Design review of a minibinder against actinodefensin-associated protein B

The target was actinodefensin-associated protein B from an unclassified Streptomyces, possibly a single domain of it.

Target sequence: MTTTPSTTPPPLPQLPPPGTPLRLGERVTLTPLPFGGAVLAAGSSLAVSDCGERDAEILGRLLGVGVPPPEAGAPVARFTAQLIAAGWLVPDRSS

Starting binder sequence: MSEILKEILKAKKKIKKKAEKVRKKAEKEGPEKSKKYRRLIAFLEPYLNFLEKEIPKLLDELEKEGYRIVKRKMVVEGHEIPRFELVPEKEKKQ

The predicted pose of the binder on its target:
Amino acid sequence: MTTTPSTTPPPLPQLPPPGTPLRLGERVTLTPLPFGGAVLAAGSSLAVSDCGERDAEILGRLLGVGVPPPEAGAPVARFTAQLIAAGWLVPDRSS
Amino acid sequence: MSEILKEILKAKKKIKKKAEKVRKKAEKEGPEKSKKYRRLIAFLEPYLNFLEKEIPKLLDELEKEGYRIVKRKMVVEGHEIPRFELVPEKEKKQ
């Protein structure tokens, strides 16, 4: 019946299918920094997020290639999900 | 509203002055020695534009939403920079 214990296995965050194009959210600006890293700024909330060199590299791939495959690993999947959930990235629907 | 506008104007002036000062220092220094200054400029100038563009839009949007803009700080390349944050007008119980 309700045989699943607690009903919540710990799944990876829900992501669009691998390869789904991503773009910056509405009123979100991405500013690459010299010597690595980048800064995200969201007009809707005035939030500013500083990305280190590694995170900025991952972000660049996300914008170029889209949702990462499972082989990229849980930390990358979690980072991607956080970016989408916070509105920094959105699935690109304009194709 | 008028008080936060004064704080925003002060912050924009401070950011602009710091960007100009740091740009002059970066021009005097060689590429190796000006790395932090160039990173700071690359942040400050777009950030100033971001504030000028987005804060007026938010002020128009948020009057009816029960949020307010408050001044905060952040540290960028070792420098304190003004920033702003949206907070709910209602105080939460503690």

All structures and outcomes here came from computational prediction, and none was measured in an experiment.

The first mutant was F50S, in the second helix of the starting binder, which served as the initial reference. F50 had packed against target A41, A42, G43 and L46. Computed binding went down sharply, and the mutant could not be placed reliably on the target. Serine was probably too small and polar to cover the patch beneath the ring.

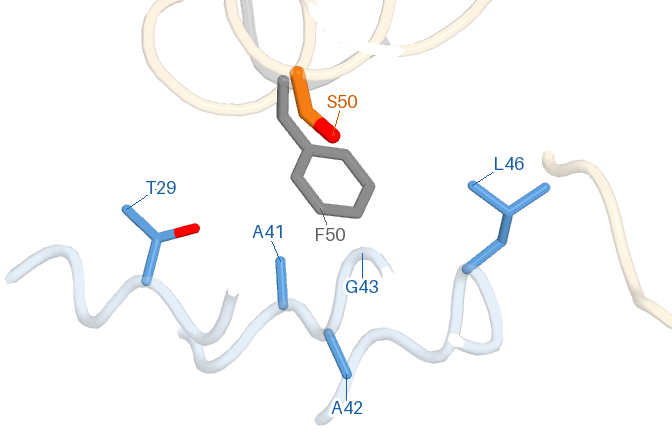
F50S overlaid on the reference pose near target A41, A42, G43 and L46, with the old side chain gray, the new one orange and target residues blue. These views use one predicted model apiece and draw its polar contacts as dashes; the description keeps to bonds found in a majority of the models.

E54Q, on the same helix, changed a glutamate that formed a salt bridge with target R27 and touched target G43. It was predicted to impair binding severely, leaving no dependable binding mode. Glutamine keeps the shape but lacks the charge, so the salt bridge may have helped anchor the starting design.

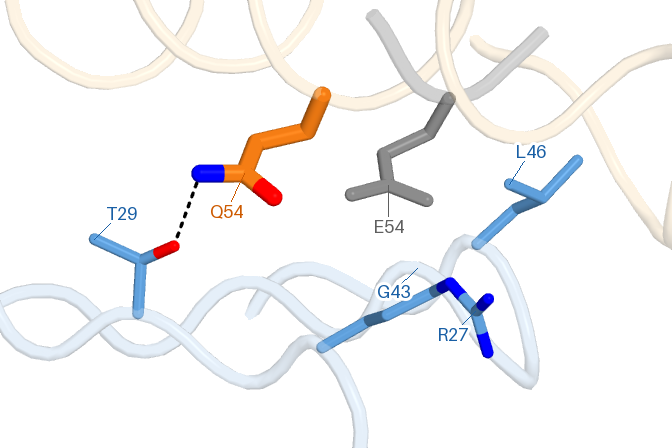
E54Q with target R27, T29, G43 and L46.

P46F+I55S+F84I combined two mutations in the second helix with one in the second strand. P46 had touched target T31, I55 had packed on target L46, and F84 had only grazed L46. Predicted affinity was higher, and this mutant became the reference. F46 reached across target T31, V39 and A41, while S55 made no consistent contact and I84 stayed peripheral. Binder I8 now met target L46, and binder R39 traded its contacts with target P34 and F35 for a salt bridge to D50 and a hydrogen bond to the C51 backbone. Broader coverage by the new ring was a plausible contributor, though this mutant could not separate the three mutations.

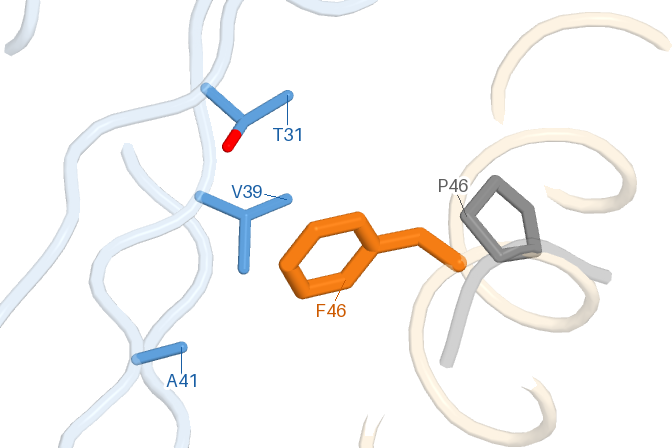
P46F with target T31, V39 and A41, the earlier binder overlaid on the new pose.

E54I came next. In the new reference, E54 touched target G43 but no longer paired with R27. Computed binding was essentially unchanged, and the mutation was not kept. I54 packed on target L46, while binder L51 and L58 lost contact with it. The charge seemed dispensable in this background, and the new packing may simply have offset the old.

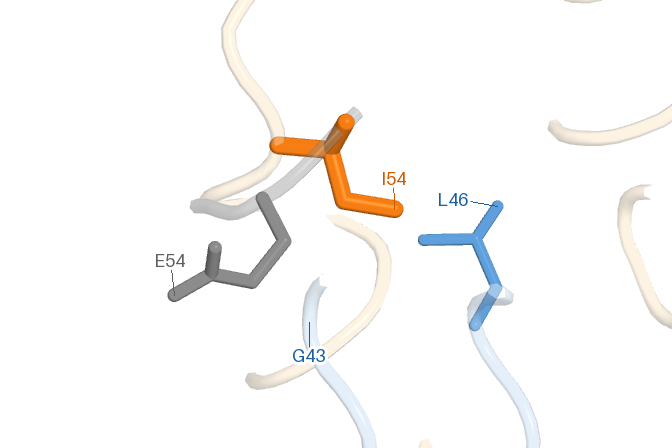
E54I with target G43 and L46.

A42V enlarged a second-helix residue that rested against target P34. Predicted affinity stayed about level, and the reference stood. Valine kept the same contact without finding another, suggesting room for its extra methyl groups but little use for them. The salt bridge from binder E61 to target R27 disappeared at no evident cost.

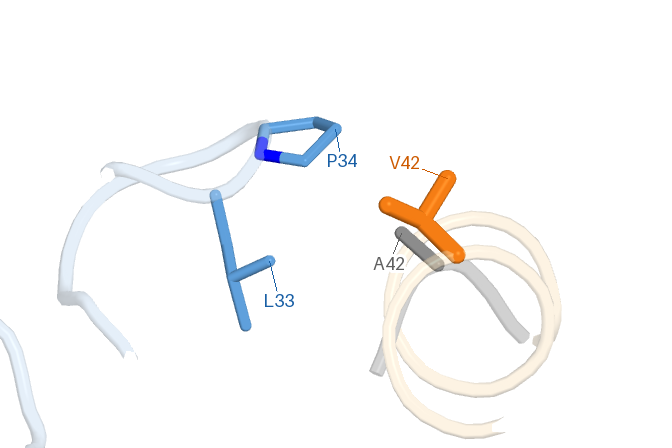
A42V with target L33 and P34.

Y47R replaced a second-helix tyrosine lying against target V48. The mutation was computed to be strongly unfavorable. Arginine still touched V48, as binder R83 now did too, so the contacts alone did not explain the drop. A flexible, charged side chain may have been a poor substitute for a ring over this nonpolar residue.

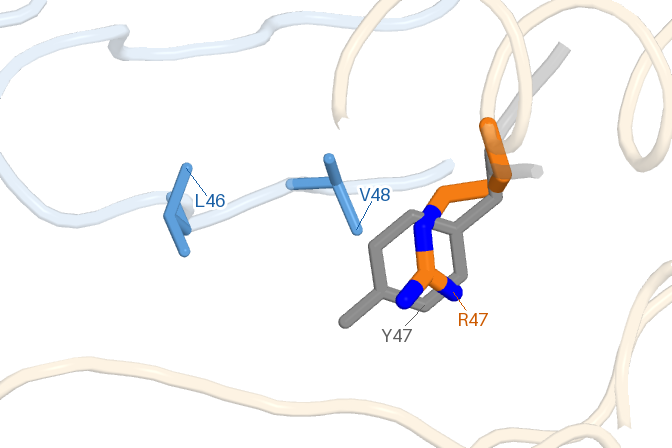
Y47R with target L46 and V48.

I8Y+F43Q+E61K spanned both helices. I8 had packed on target L46, F43 had covered target L33, V39 and D50, and E61 had paired with target R27. Computed binding fell steeply, and no credible complex emerged. Crowding at position 8, lost hydrophobic cover at 43 and charge repulsion at 61 were all possible causes.

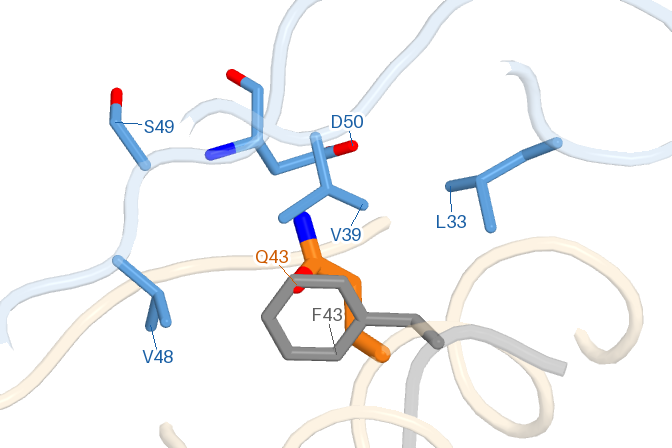
F43Q overlaid on the reference pose, with target L33, V39, V48, S49 and D50.

F46P restored the original proline while leaving S55 and I84 in place, removing the ring that lay on target T31, V39 and A41. Predicted affinity was much lower, with no reliable placement of the binder. This isolated F46 as important to the reference. Proline offers less packing surface and cannot donate a helical hydrogen bond, and either could have mattered.

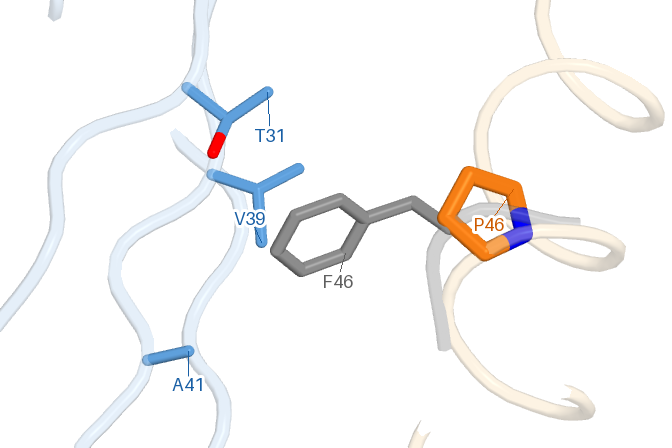
F46P with target T31, V39 and A41.

F50W+L51E+E54Q altered a cluster on the second helix. F50 had contacted target A41, A42, G43, L46 and V48, L51 had touched L46, and E54 had touched G43. The combination was predicted to impair binding heavily. W50 kept most of the ring contacts, but E51 made no stable contact and Q54 only brushed the surface. Further along, binder L58 and E61 lost their partners. A bulkier ring or a charge beside target L46 may have loosened this end of the helix.

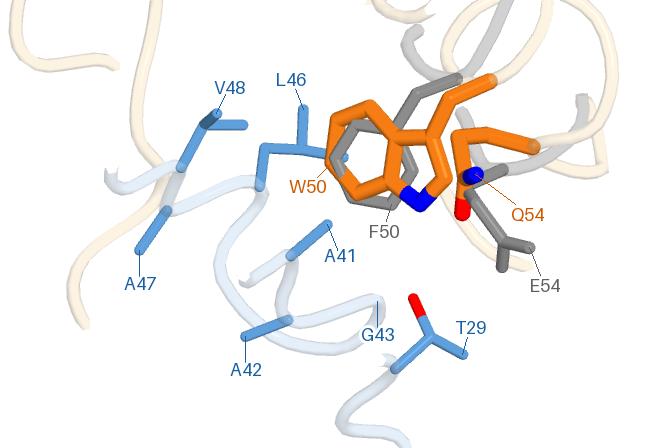
F50W and E54Q with target A41, A42, G43, L46 and V48.

L86V shortened a residue in the binder's second strand that packed on target S45 and L46 and shared a backbone hydrogen bond with S45. It was computed to be favorable and was carried into the reference. V86 retained all these interactions, while binder L58 gained contact with S45 and binder E54 drew away from G43. Valine's compact shape and preference for strands may have let this edge sit more snugly.

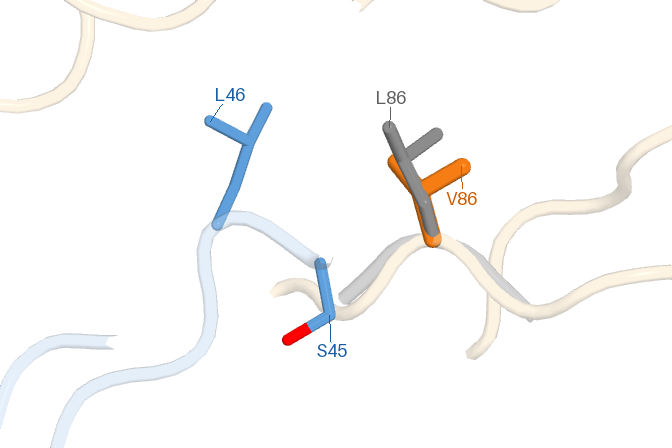
L86V with target S45 and L46.

L51F put a ring in place of a second-helix leucine that packed on target L46. Computed binding went down, so leucine stayed. F51 still touched L46, and binder E54 regained contact with target G43. No lost contact accounted for the result, although the ring may have been too bulky among the side chains gathered around L46.

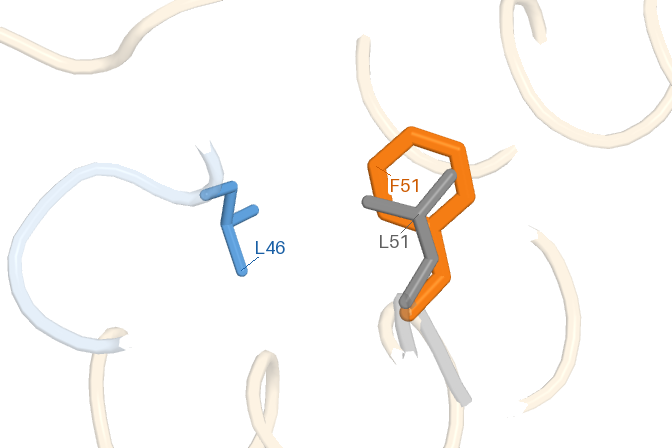
L51F with target L46.

K35D+L51V+E54P lay entirely in the second helix. K35 had packed on target F35 and L51 on target L46, while E54 had only skimmed G43 and L46. Predicted affinity dropped a long way, and the binding mode became uncertain. Proline could have disturbed the helix, but the shorter side chains at 35 and 51 could also have given up useful packing.

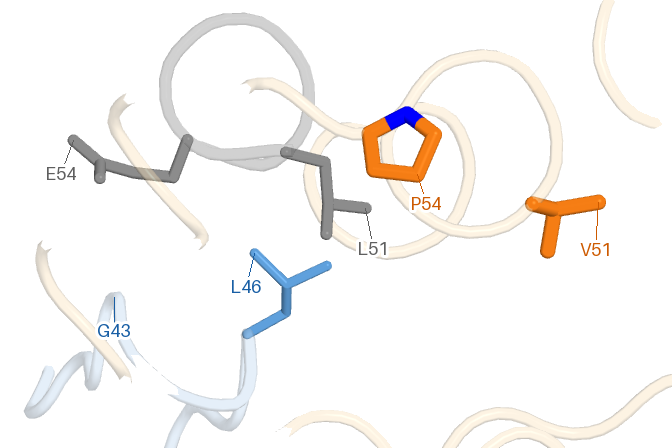
E54P and L51V overlaid on the reference pose, with target G43 and L46.

E54G+R83I+E85Q involved the second helix and second strand. E54 had been in marginal contact with target G43 and L46, R83 had hydrogen-bonded to the backbone of target V48, and E85 had packed on target A47. The set was computed to be unfavorable. Q85 kept its contact and G54 remained marginal, while I83 packed on V48 without the hydrogen bond. Losing that bond or placing flexible glycine in a helix may have outweighed new contacts from binder M74 to target S49 and D50.

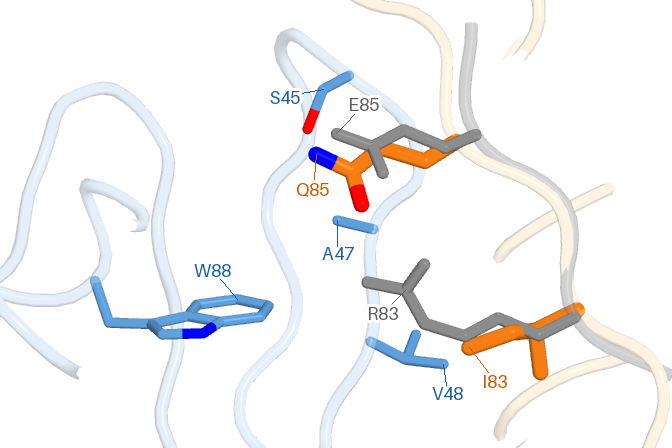
E85Q and R83I with target S45, A47, V48 and W88.

R38K exchanged one basic residue for another where the second helix met target F35. It made no appreciable difference to computed binding and was not adopted. Lysine packed on F35 as arginine had, suggesting that either long side chain could lie along the ring.

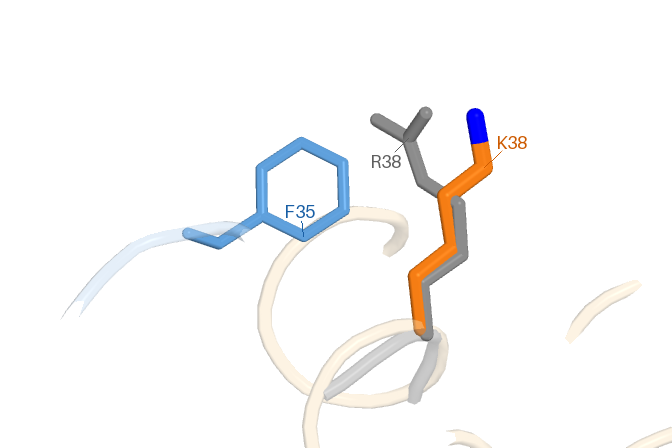
R38K with target F35.

M74F changed a first-strand methionine that packed on target V48. Predicted affinity was far lower. F74 still reached V48, but binder R83 lost its hydrogen bond to that residue's backbone, and binder V86 stopped packing on target S45. The rigid ring may have displaced the neighboring strand in a way that flexible methionine did not.

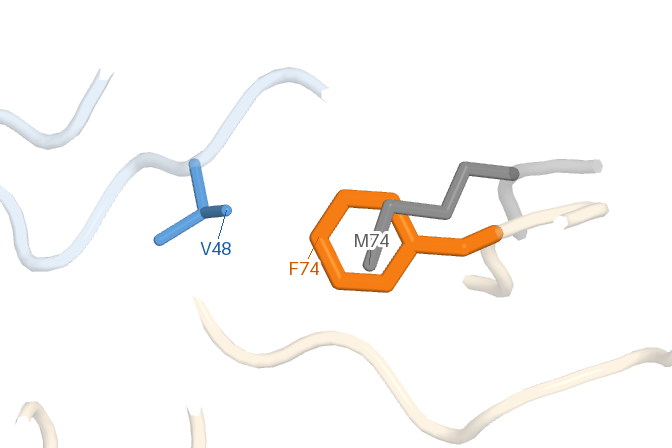
M74F with target V48.

E61W+M74V+I84L touched the second helix and both strands. E61 had paired with target R27, M74 had packed on target V48, and I84 had lightly contacted target S45, L46 and A47. Together they were predicted to impair binding. W61 found no steady partner, V74 left V48 and only grazed target D50, and L84 remained peripheral. Since the R27 salt bridge had vanished harmlessly with A42V, lost packing on V48 was a plausible cause, though it was not isolated.

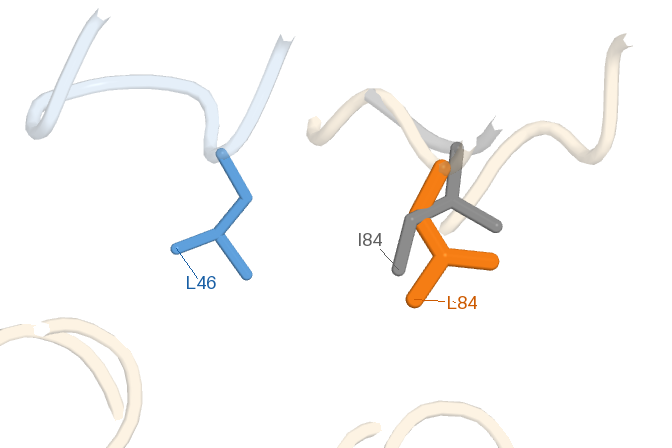
I84L with target L46.

F43I tested the second-helix ring that covered target L33, V39 and D50. Computed binding declined. Isoleucine kept only L33, and binder A42 lost contact with target P34. Hydrophobic character alone was apparently insufficient, and the reach of the ring seemed to matter.

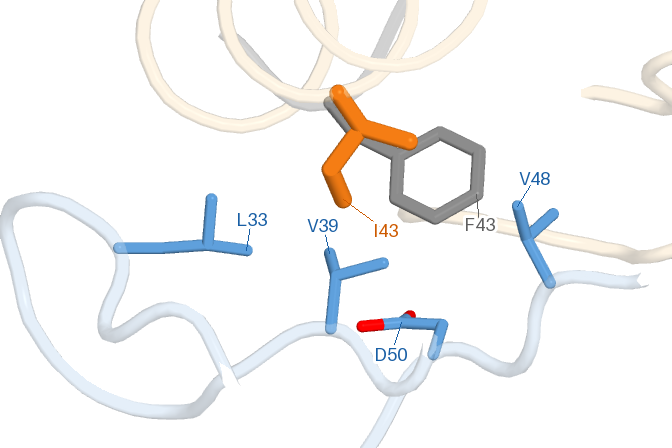
F43I with target L33, V39, V48 and D50.

F43I+R83Y+V86I joined that mutation to two in the second strand. Besides the F43 contacts, the reference had R83 bonded to the target V48 backbone, and V86 bonded to target S45 and packed on S45 and L46. This mutant was computed to be highly unfavorable. I43 touched L33 and V39, Y83 packed on V48 without the hydrogen bond, and I86 kept valine's contacts, although binder L58 left S45. The drop exceeded that of F43I alone, suggesting an added cost from one or both strand mutations.

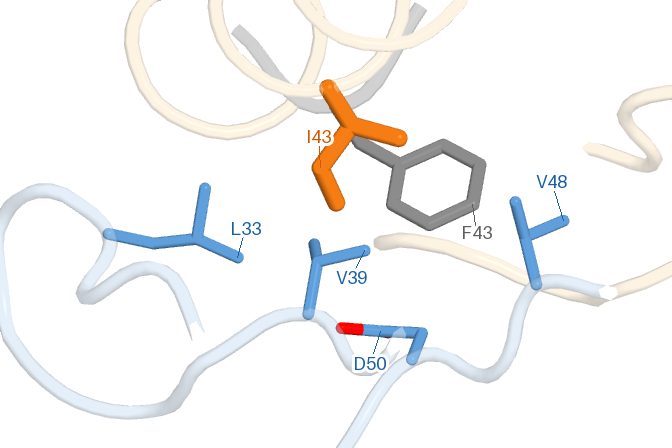
F43I in the triple mutant, with target L33, V39, V48 and D50.

E54R reversed the charge of a residue that lay just within reach of target G43 and L46. Predicted affinity was lower, and the reference was retained. R54 packed on L46, but binder L51, L58 and K35 lost contacts with target L46, S44 and F35, respectively. The long, positive side chain may have shifted the helix, though crowding and charge effects could not be distinguished.

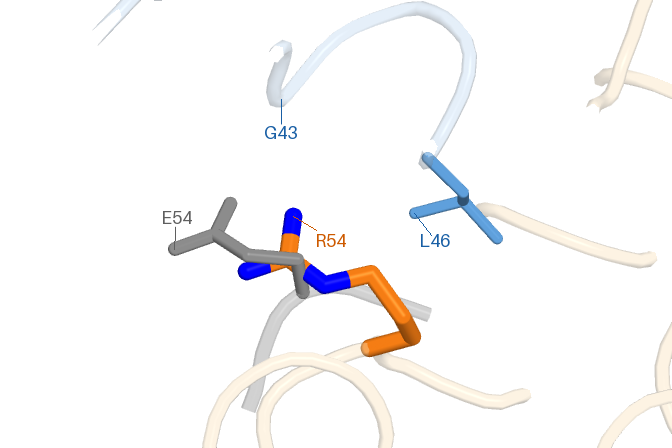
E54R with target G43 and L46.

The best design overall carried P46F+I55S+F84I+L86V. Its predicted affinity was much higher than that of the starting binder, and its interface was modelled with confidence.

Final binder sequence: MSEILKEILKAKKKIKKKAEKVRKKAEKEGPEKSKKYRRLIAFLEFYLNFLEKESPKLLDELEKEGYRIVKRKMVVEGHEIPRIEVVPEKEKKQ

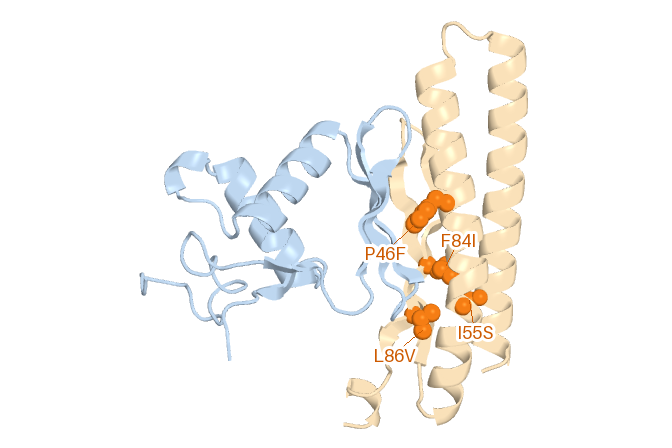
The final complex, with the target pale blue, the binder pale orange and the side chains that differ from the start shown as orange spheres.

Overall, the predictions favored a row of aromatic side chains on the binder's second helix, laid across the target's largely nonpolar strands. F43 covered target L33 and V39, F46 covered T31, V39 and A41, Y47 lay on V48, and F50 spanned A41 to G43, L46 and V48. Every smaller or charged replacement tested at these positions lowered computed binding.

Around target L46 and V48, the predictions preferred aliphatic side chains, with leucine at binder position 51, methionine at 74 and compact valine at 86. The favored design also had backbone hydrogen bonding between binder V86 and target S45, a bond from binder R83 to the target V48 backbone, and a salt bridge from binder R39 to target D50. Lysine at 38, valine at 42 and, once F46 was present, isoleucine at 54 were tolerated without predicted gain. The changes the predictions argued against were removing the central rings, adding phenylalanine at 51 or 74, and placing arginine at 54.